# Side-chain substitutions in a nanobody against a PqqD family protein

The target was a PqqD family protein from Pseudonocardiaceae.

Target sequence: MSEYYELAEHVVRRPTTSGLTMLFDRRKGVMYELNETASAVVDLLAEGTDGNDELVTALAEQFDADPEEIRGDVQAMLADFTSDGLVAVREAHKVV

Starting nanobody, numbered sequentially rather than by an antibody scheme: EVQLVESGGGLVQAGGSLRLSCVASGIIGVGSKLAWYRQPPGNERDWVATIAPFYAKSADSVKGRFTVSRDNAKNTLYLQMNSLEPEDTATYYCWDGRQRIWGQGTLVTVSS

Co-folded model of the target and the binder:
Amino acid sequence: MSEYYELAEHVVRRPTTSGLTMLFDRRKGVMYELNETASAVVDLLAEGTDGNDELVTALAEQFDADPEEIRGDVQAMLADFTSDGLVAVREAHKVV
Amino acid sequence: EVQLVESGGGLVQAGGSLRLSCVASGIIGVGSKLAWYRQPPGNERDWVATIAPFYAKSADSVKGRFTVSRDNAKNTLYLQMNSLEPEDTATYYCWDGRQRIWGQGTLVTVSS
């Protein structure tokens, strides 16, 4: 069963002048300044790339990096963002 | 023994700037969340800003004025405070979320 991720409804995404991404949590009034990896993940989610493996593949290509290192960072980031309420986890809706 | 020691507090005029430091006596893990809190006189301790591996976040009350950063080589957490206002007067504490420990605090007084 695959997990899918999406930005929470109350989170606003804005680009920065440095080419990174800022998030604003409208419920908490908290601004997040993302690093390069987190910016790329969040931008991919907004563009519709929302599965774990798809994210890892896209990021490994984008950063010309070892996919296993990318997977570790993506998993840690998504877990952290889910815990902070910035990202929601979805599973496939079809029942077997 | 692991301790967090804040420094850099003092008296500053409104509109001024200060940079606070928090030095750990032990190793701060790369994956740790580190934070600044402040306690205004006679009030509760309030969250100010947090730095984590993938982001930095800050409270709305200090948005655009305060910047949190860290130097892993020096085991040091920083808080750059610009455009200070009298309501920023407080004792500032650093917090290590992994070790669940507080520093002893550094006093910041902003005069009008």

All structures and binding effects described here are computed predictions, and experiments might show otherwise.

## 1. Positions 55 and 57

Changing the nanobody's tyrosine 55 to glycine and lysine 57 to alanine, both in CDR2, was expected to reduce affinity greatly. Tyr55 had rested against target Tyr32, Leu34, Asp80 and Phe81 and hydrogen-bonded to Asp80. Lys57 had lain along target Val30 and Tyr32 and formed a salt bridge with Asp84. The mutant could not be placed reliably on the target, and the two substitutions' effects could not be separated.

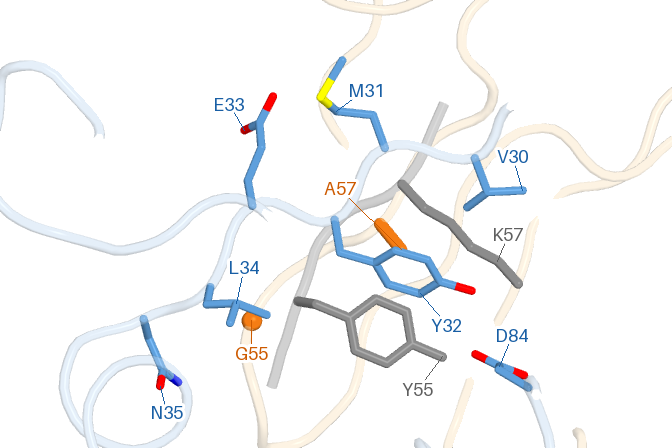
Tyrosine 55 to glycine and lysine 57 to alanine, with old side chains gray, new ones orange, and target residues Val30 through Asn35 and Asp84 blue. Here and below, any dashes link polar atoms that lie close in one sampled model; some don't hold up in repeat predictions, and the text doesn't count them.

## 2. Position 55

The substitution of tyrosine 55 to tryptophan was disfavored by the calculation, so the starting design was retained. No dependable binding geometry emerged. The larger indole may have fitted poorly among target Tyr32, Leu34 and Phe81, despite being aromatic.

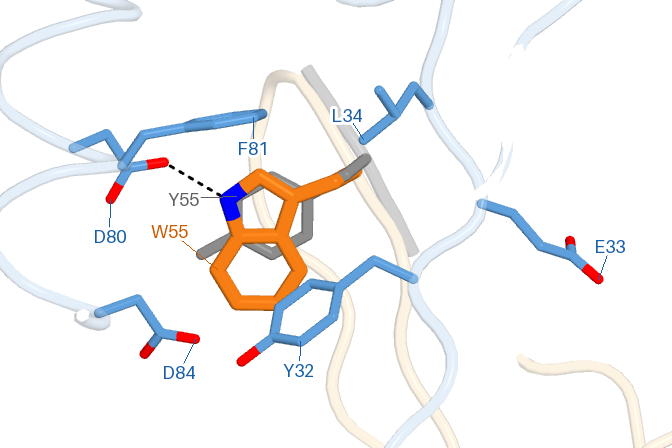
Tyrosine 55 to tryptophan, with target residues including Tyr32, Leu34, Asp80 and Phe81.

## 3. Position 56

Changing alanine 56 to asparagine left predicted affinity about the same and was not kept. Either residue made a backbone hydrogen bond to the backbone of target Glu33. Such a bond needs no particular side chain, which probably explains the tolerance.

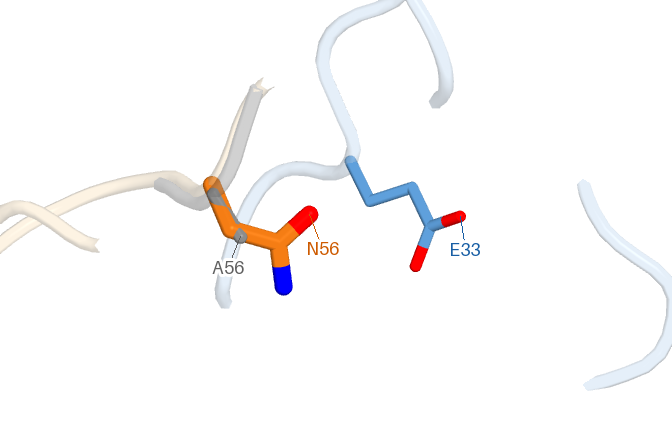
Alanine 56 to asparagine, beside target Glu33.

## 4. Position 53

The substitution of proline 53 to lysine was expected to enhance affinity, and this mutant became the best design so far. Proline's backbone hydrogen bond to target Asn35 gave way to a salt bridge between lysine and Asp73, on a target helix. Binder Phe54 also exchanged contact with target Ala76 for Thr37. Pairing a long, positive side chain with an acidic surface was the likeliest source of the gain.

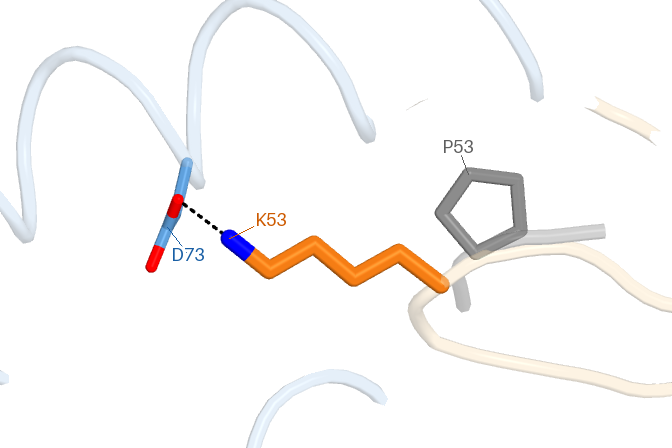
Proline 53 to lysine, beside target Asp73.

## 5. Positions 54 and 57

With Lys53 carried forward, the calculation strongly disfavored phenylalanine 54 to serine combined with lysine 57 to tryptophan. Phe54 had touched target Asn35, Thr37, Asp73 and Met77, a surface that serine is probably too small to cover. Tryptophan meanwhile put a rigid ring system in place of a flexible, charged chain. The mutant's placement was uncertain, and either substitution could have been responsible.

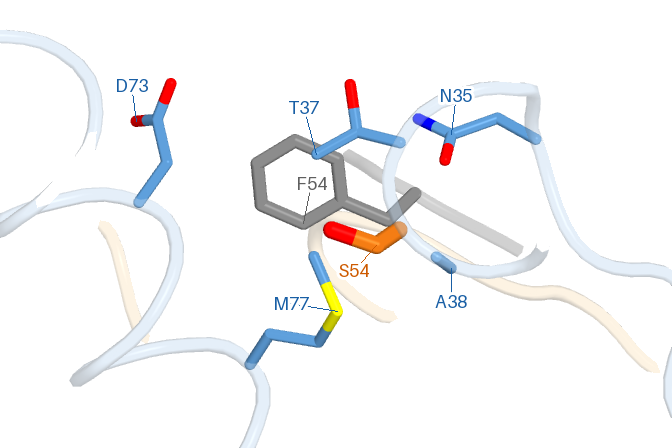
Phenylalanine 54 to serine, with target Asn35, Thr37, Ala38, Asp73 and Met77.

## 6. Position 55

A large reduction in affinity was predicted for tyrosine 55 to valine. In the best design so far, the tyrosine ring lay against target Tyr32, Leu34 and Phe81, whereas the mutant yielded no trustworthy complex. Valine is hydrophobic but short and branched, so this patch appeared to require the reach and flat face of a ring.

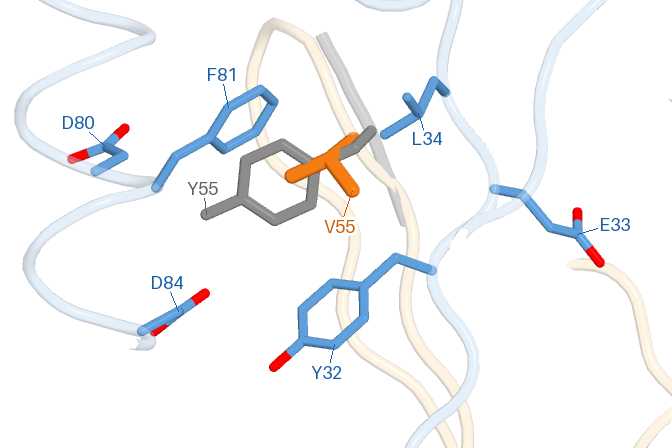
Tyrosine 55 to valine, with target residues including Tyr32, Leu34 and Phe81.

## 7. Position 55

Changing tyrosine 55 to phenylalanine made no appreciable difference to predicted affinity, and tyrosine was retained. The new ring met target Tyr32, Leu34 and Phe81 as before, while binder Phe54 traded packing against target Asn35 and Thr37 for Ala76. In this setting the ring seemed to matter and the hydroxyl to be dispensable.

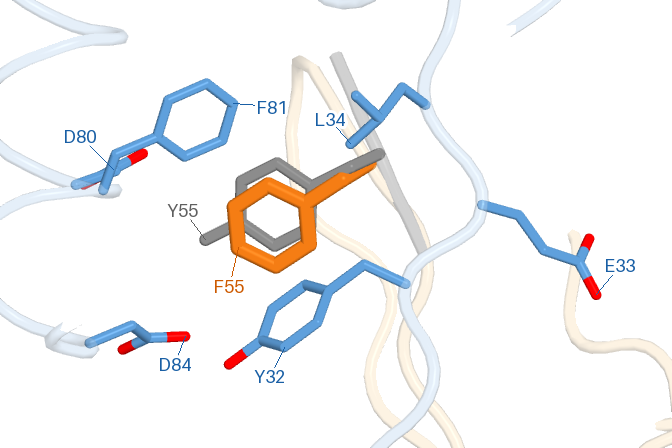
Tyrosine 55 to phenylalanine, with target residues including Tyr32, Leu34 and Phe81.

## 8. Position 57

The substitution of lysine 57 to valine was expected to reduce affinity. Valine still touched target Val30 and Tyr32 but could not pair with Asp84, which instead accepted a hydrogen bond from binder Tyr55. Binder Lys33 lost its salt bridge to target Asp80, and binder Phe54 left target Thr37. The penalty could have come from the missing charge, valine's branched shape or these wider adjustments.

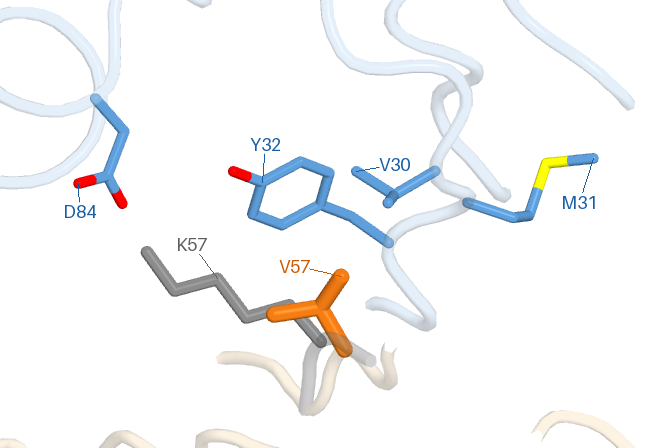
Lysine 57 to valine, with target Val30, Met31, Tyr32 and Asp84.

## 9. Position 57

Changing lysine 57 to histidine was strongly disfavored by the calculation, and no reliable bound arrangement was found. Histidine is shorter, broader and mostly uncharged at neutral pH. It was presumably ill suited to following lysine's path across target Val30 and Tyr32 toward Asp84.

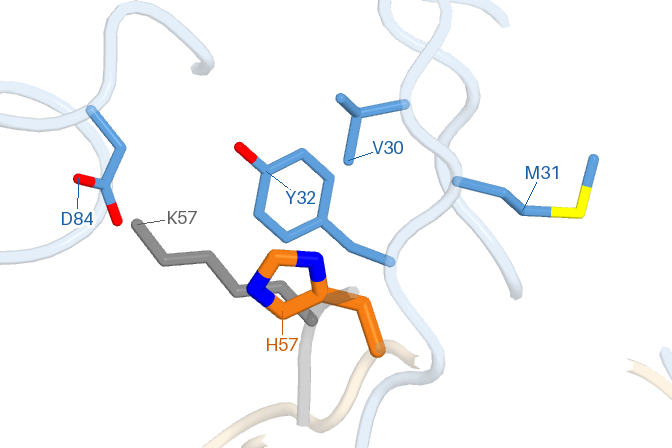
Lysine 57 to histidine, with target Val30, Met31, Tyr32 and Asp84.

## 10. Position 53

The substitution of lysine 53 to glycine was expected to reduce affinity sharply. It removed the side chain that paired with target Asp73, and the binding mode became uncertain. Proline had supported a defined complex without that salt bridge, so glycine may also have made CDR2 too flexible.

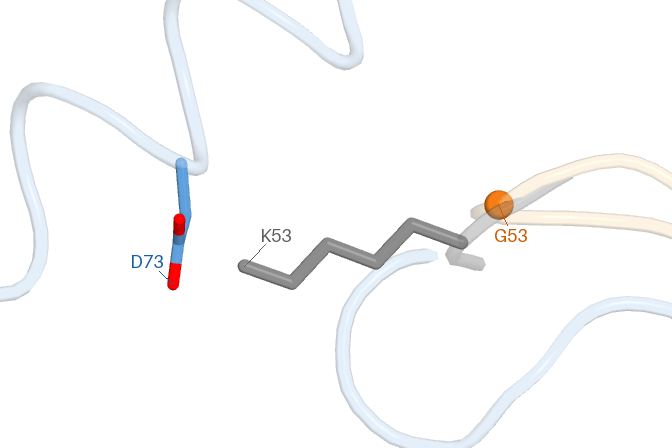
Lysine 53 to glycine, beside target Asp73.

## 11. Positions 54 and 57

Together, phenylalanine 54 to leucine and lysine 57 to tyrosine were heavily disfavored by the calculation. Leucine preserved phenylalanine's contacts. Tyrosine stayed against target Val30 and Tyr32 without a salt bridge, and binder Lys33 switched from target Asp80 to Asp84. Target Met31 lost its backbone hydrogen bond with binder Ser58 and its contact with binder Lys63. This suggested a disturbance near position 57, although the double mutant could not establish the cause.

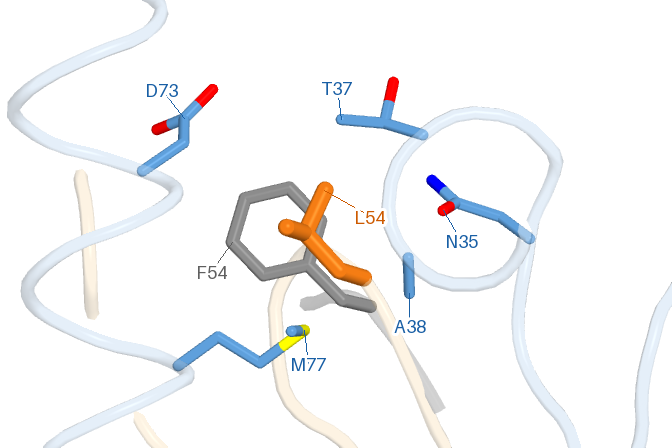
Phenylalanine 54 to leucine, with target Asn35, Thr37, Ala38, Asp73 and Met77.

## 12. Positions 56 and 58

Changing alanine 56 to serine and serine 58 to tyrosine was expected to enhance affinity greatly, and both joined Lys53 in the best design so far. The positions kept their backbone hydrogen bonds to target Glu33 and Met31, respectively, while binder Phe54 lost contact with target Thr37. Tyr58 now also lay across target Met31 and Glu33. Covering this strand with a ring plausibly contributed, though the gain belonged to the pair of substitutions.

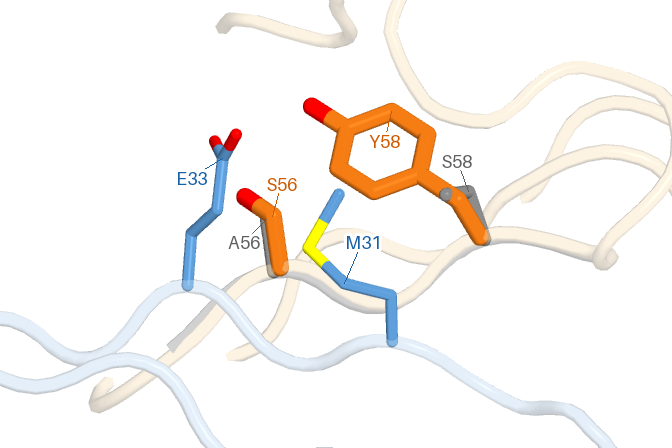
Alanine 56 to serine and serine 58 to tyrosine, with target Met31 and Glu33.

## 13. Positions 52 and 55

The calculation strongly disfavored alanine 52 to phenylalanine together with tyrosine 55 to phenylalanine. Ala52 had only grazed target Asp80, and Phe52 found no lasting partner. Phe55 kept the ring contacts but lacked the hydrogen bond that Tyr55 made to target Asp80 in this background. Binder Lys33 also lost its salt bridge to that aspartate, while binder Tyr58 gained a hydrogen bond to target Glu33. Since Phe55 alone had been neutral earlier, bulk at position 52 was the likelier, though unproven, cause.

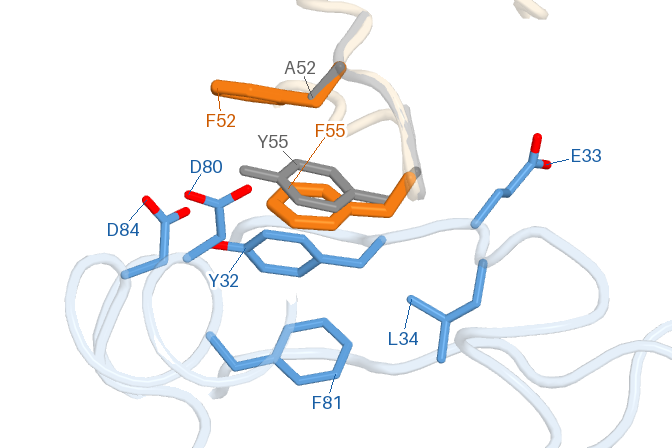
Alanine 52 to phenylalanine and tyrosine 55 to phenylalanine, with target residues including Tyr32, Leu34, Asp80 and Phe81.

## 14. Position 55

The substitution of tyrosine 55 to tryptophan, now alongside Lys53, Ser56 and Tyr58, was expected to reduce affinity. The indole touched target Tyr32, Leu34, Asp80 and Phe81 but made no hydrogen bond to Asp80. A new hydrogen bond from binder Tyr58 to target Glu33 did not compensate. Given the earlier tolerance of phenylalanine, ring size may have mattered more than the missing hydroxyl.

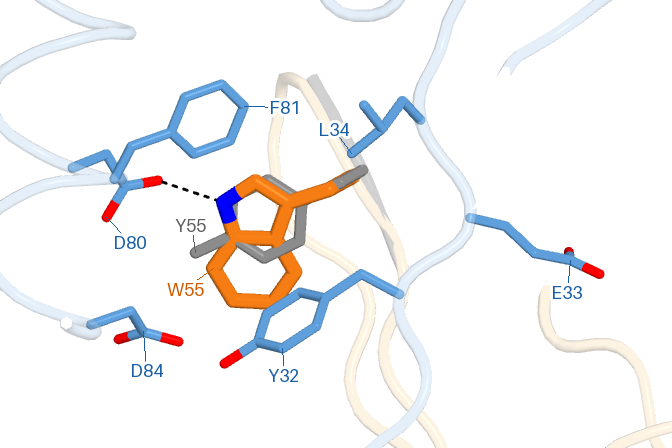
Tyrosine 55 to tryptophan, with target residues including Tyr32, Leu34, Asp80 and Phe81.

## 15. Position 58

A large loss of affinity was predicted for tyrosine 58 to asparagine. The backbone hydrogen bond to target Met31 survived, but packing against Met31 and Glu33 disappeared. Elsewhere, binder Phe54 regained target Thr37, and binder Lys53 lost a backbone hydrogen bond it had made to target Asn35 in this background. With Ser56 unchanged, this mutant supported an important role for the Tyr58 side chain itself.

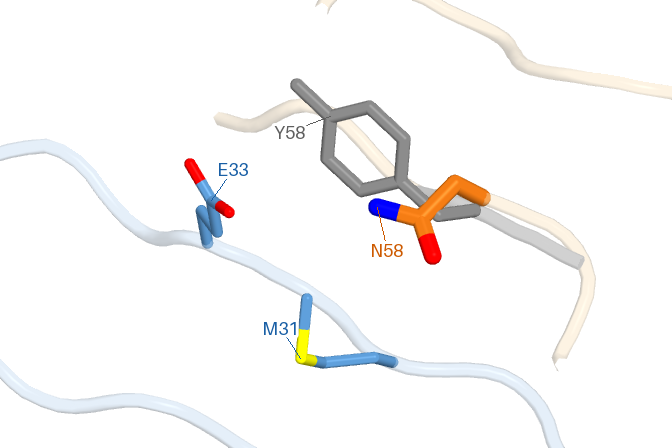
Tyrosine 58 to asparagine, with target Met31 and Glu33.

## 16. Position 54

On its own, phenylalanine 54 to leucine was favored by the calculation and entered the best design so far. Leucine kept the backbone hydrogen bond to target Asn35 and the contacts with Asn35, Asp73 and Met77, and added Thr37. Binder Lys33, Lys53 and Tyr55 gained packing against target Asp80, Asp73 and Met77, respectively, although Lys53 lost its backbone bond to target Asn35. The smaller side chain may have let its neighbors settle closer. In hindsight, Tyr57 was the probable liability in mutant 11.

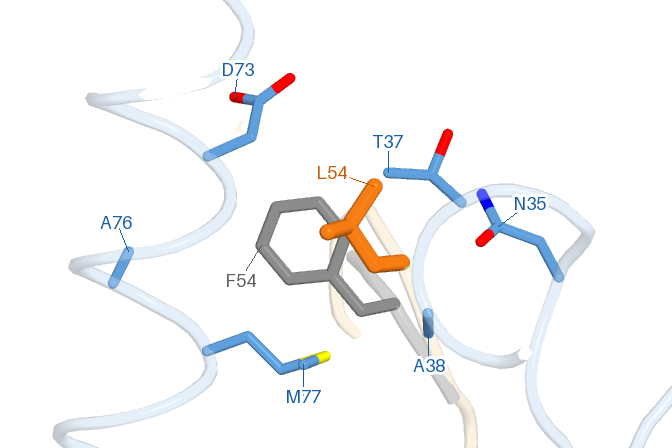
Phenylalanine 54 to leucine, with target residues including Asn35, Thr37, Asp73 and Met77.

## 17. Positions 57 and 58

Combining lysine 57 to arginine with tyrosine 58 to histidine was expected to reduce affinity greatly. Arginine touched target Val30 and Tyr32 but, despite its charge, did not pair with Asp84. His58 and binder Ser56 gained hydrogen bonds to target Glu33, yet position 58 lost its packing and its backbone bond to target Met31. In the binder framework, Trp47 left target Val30 and Asp60 lost its backbone bond to target Gly29. This end of the interface appeared to loosen, through either or both substitutions.

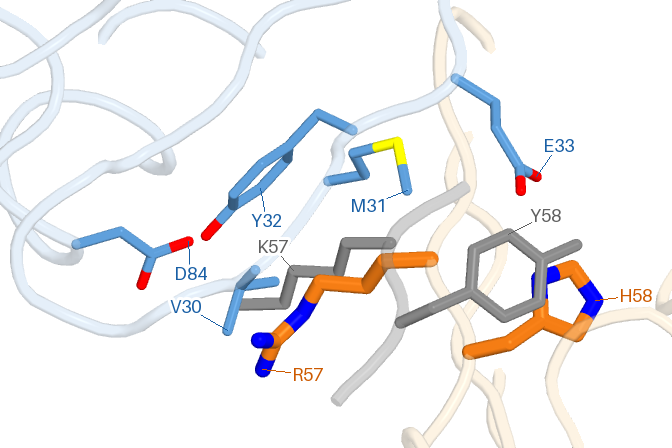
Lysine 57 to arginine and tyrosine 58 to histidine, with target Val30 through Glu33 and Asp84.

## 18. Position 57

Changing lysine 57 to alanine left expected affinity essentially unchanged, and lysine was kept. Alanine still touched target Tyr32 but gave up Val30 and the salt bridge to Asp84. The contacts did not explain why this cost so little. At least in this background the charge seemed dispensable, suggesting that earlier replacements had suffered partly from branching or bulk.

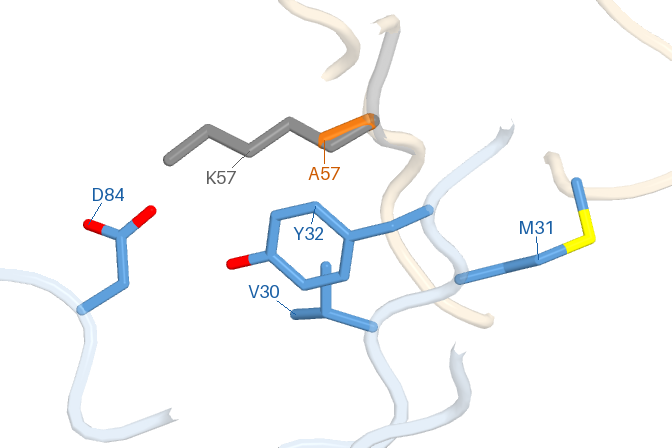
Lysine 57 to alanine, with target Val30, Met31, Tyr32 and Asp84.

## 19. Position 58

The calculation disfavored tyrosine 58 to arginine. Arginine kept the backbone bond and packing with target Met31, and replaced packing against Glu33 with a salt bridge. Binder Lys63 lost contact with target Phe24. Charge pairing at this site was apparently worth less than an aromatic cover, perhaps because charged groups must shed water to meet.

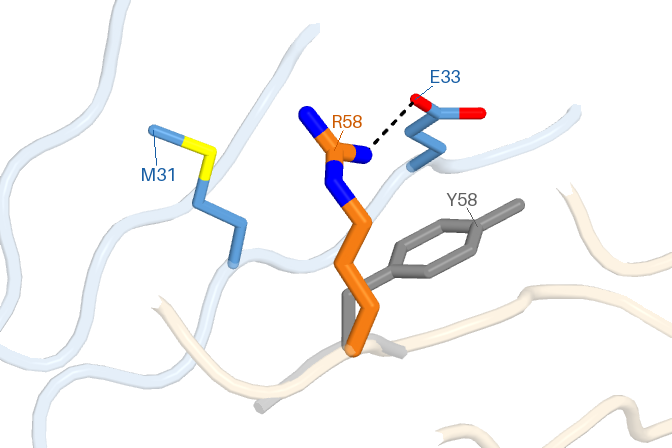
Tyrosine 58 to arginine, with target Met31 and Glu33.

## The final design and the target's preferences

The best design overall was mutant 16, carrying proline 53 to lysine, phenylalanine 54 to leucine, alanine 56 to serine and serine 58 to tyrosine. It was expected to have much higher affinity than the starting nanobody, and its interface was predicted with confidence.

Final sequence: EVQLVESGGGLVQAGGSLRLSCVASGIIGVGSKLAWYRQPPGNERDWVATIAKLYSKYADSVKGRFTVSRDNAKNTLYLQMNSLEPEDTATYYCWDGRQRIWGQGTLVTVSS

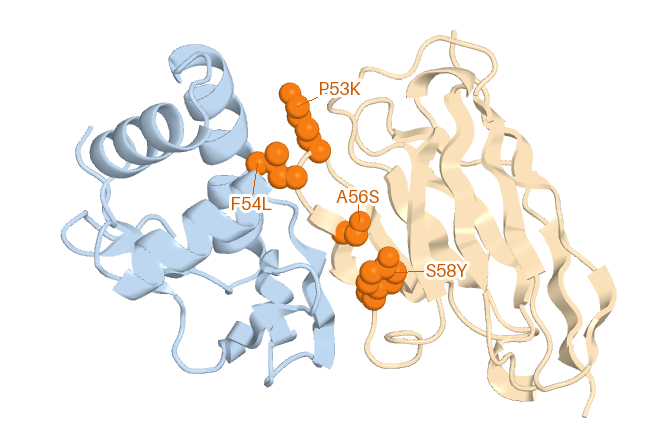
The whole final complex, with the target pale blue, the binder pale orange and the side chains that differ from the start as orange spheres.

The predictions favor a binder whose backbone pairs with the target's, with positions 54, 56, 58 and 60 hydrogen-bonded to target Asn35, Glu33, Met31 and Gly29, respectively. Along this stretch they favor tyrosine at 58, covering target Met31 and Glu33, and a six-membered aromatic ring at 55, against target Tyr32, Leu34 and Phe81. Leucine is preferred to phenylalanine at 54, and lysine at 53 complements target Glu69 and Asp73. Position 56 tolerates the small or polar residues tried, and 57 accepts lysine or alanine. Around this core, binder Lys33 pairs with target Asp80, binder Trp47 meets target Val30, and binder Lys63 rests on target Phe24 and Met31.

The predictions disfavor glycine at 53, valine or tryptophan at 55, valine or histidine at 57, and asparagine or arginine at 58. Phenylalanine at 52, serine at 54, large rings or arginine at 57, and histidine at 58 are also suspect, though they were seen only in double mutants. Overall, the calculations favor side chains that fit closely and preserve the backbone pairing over those that add a polar contact at the expense of packing.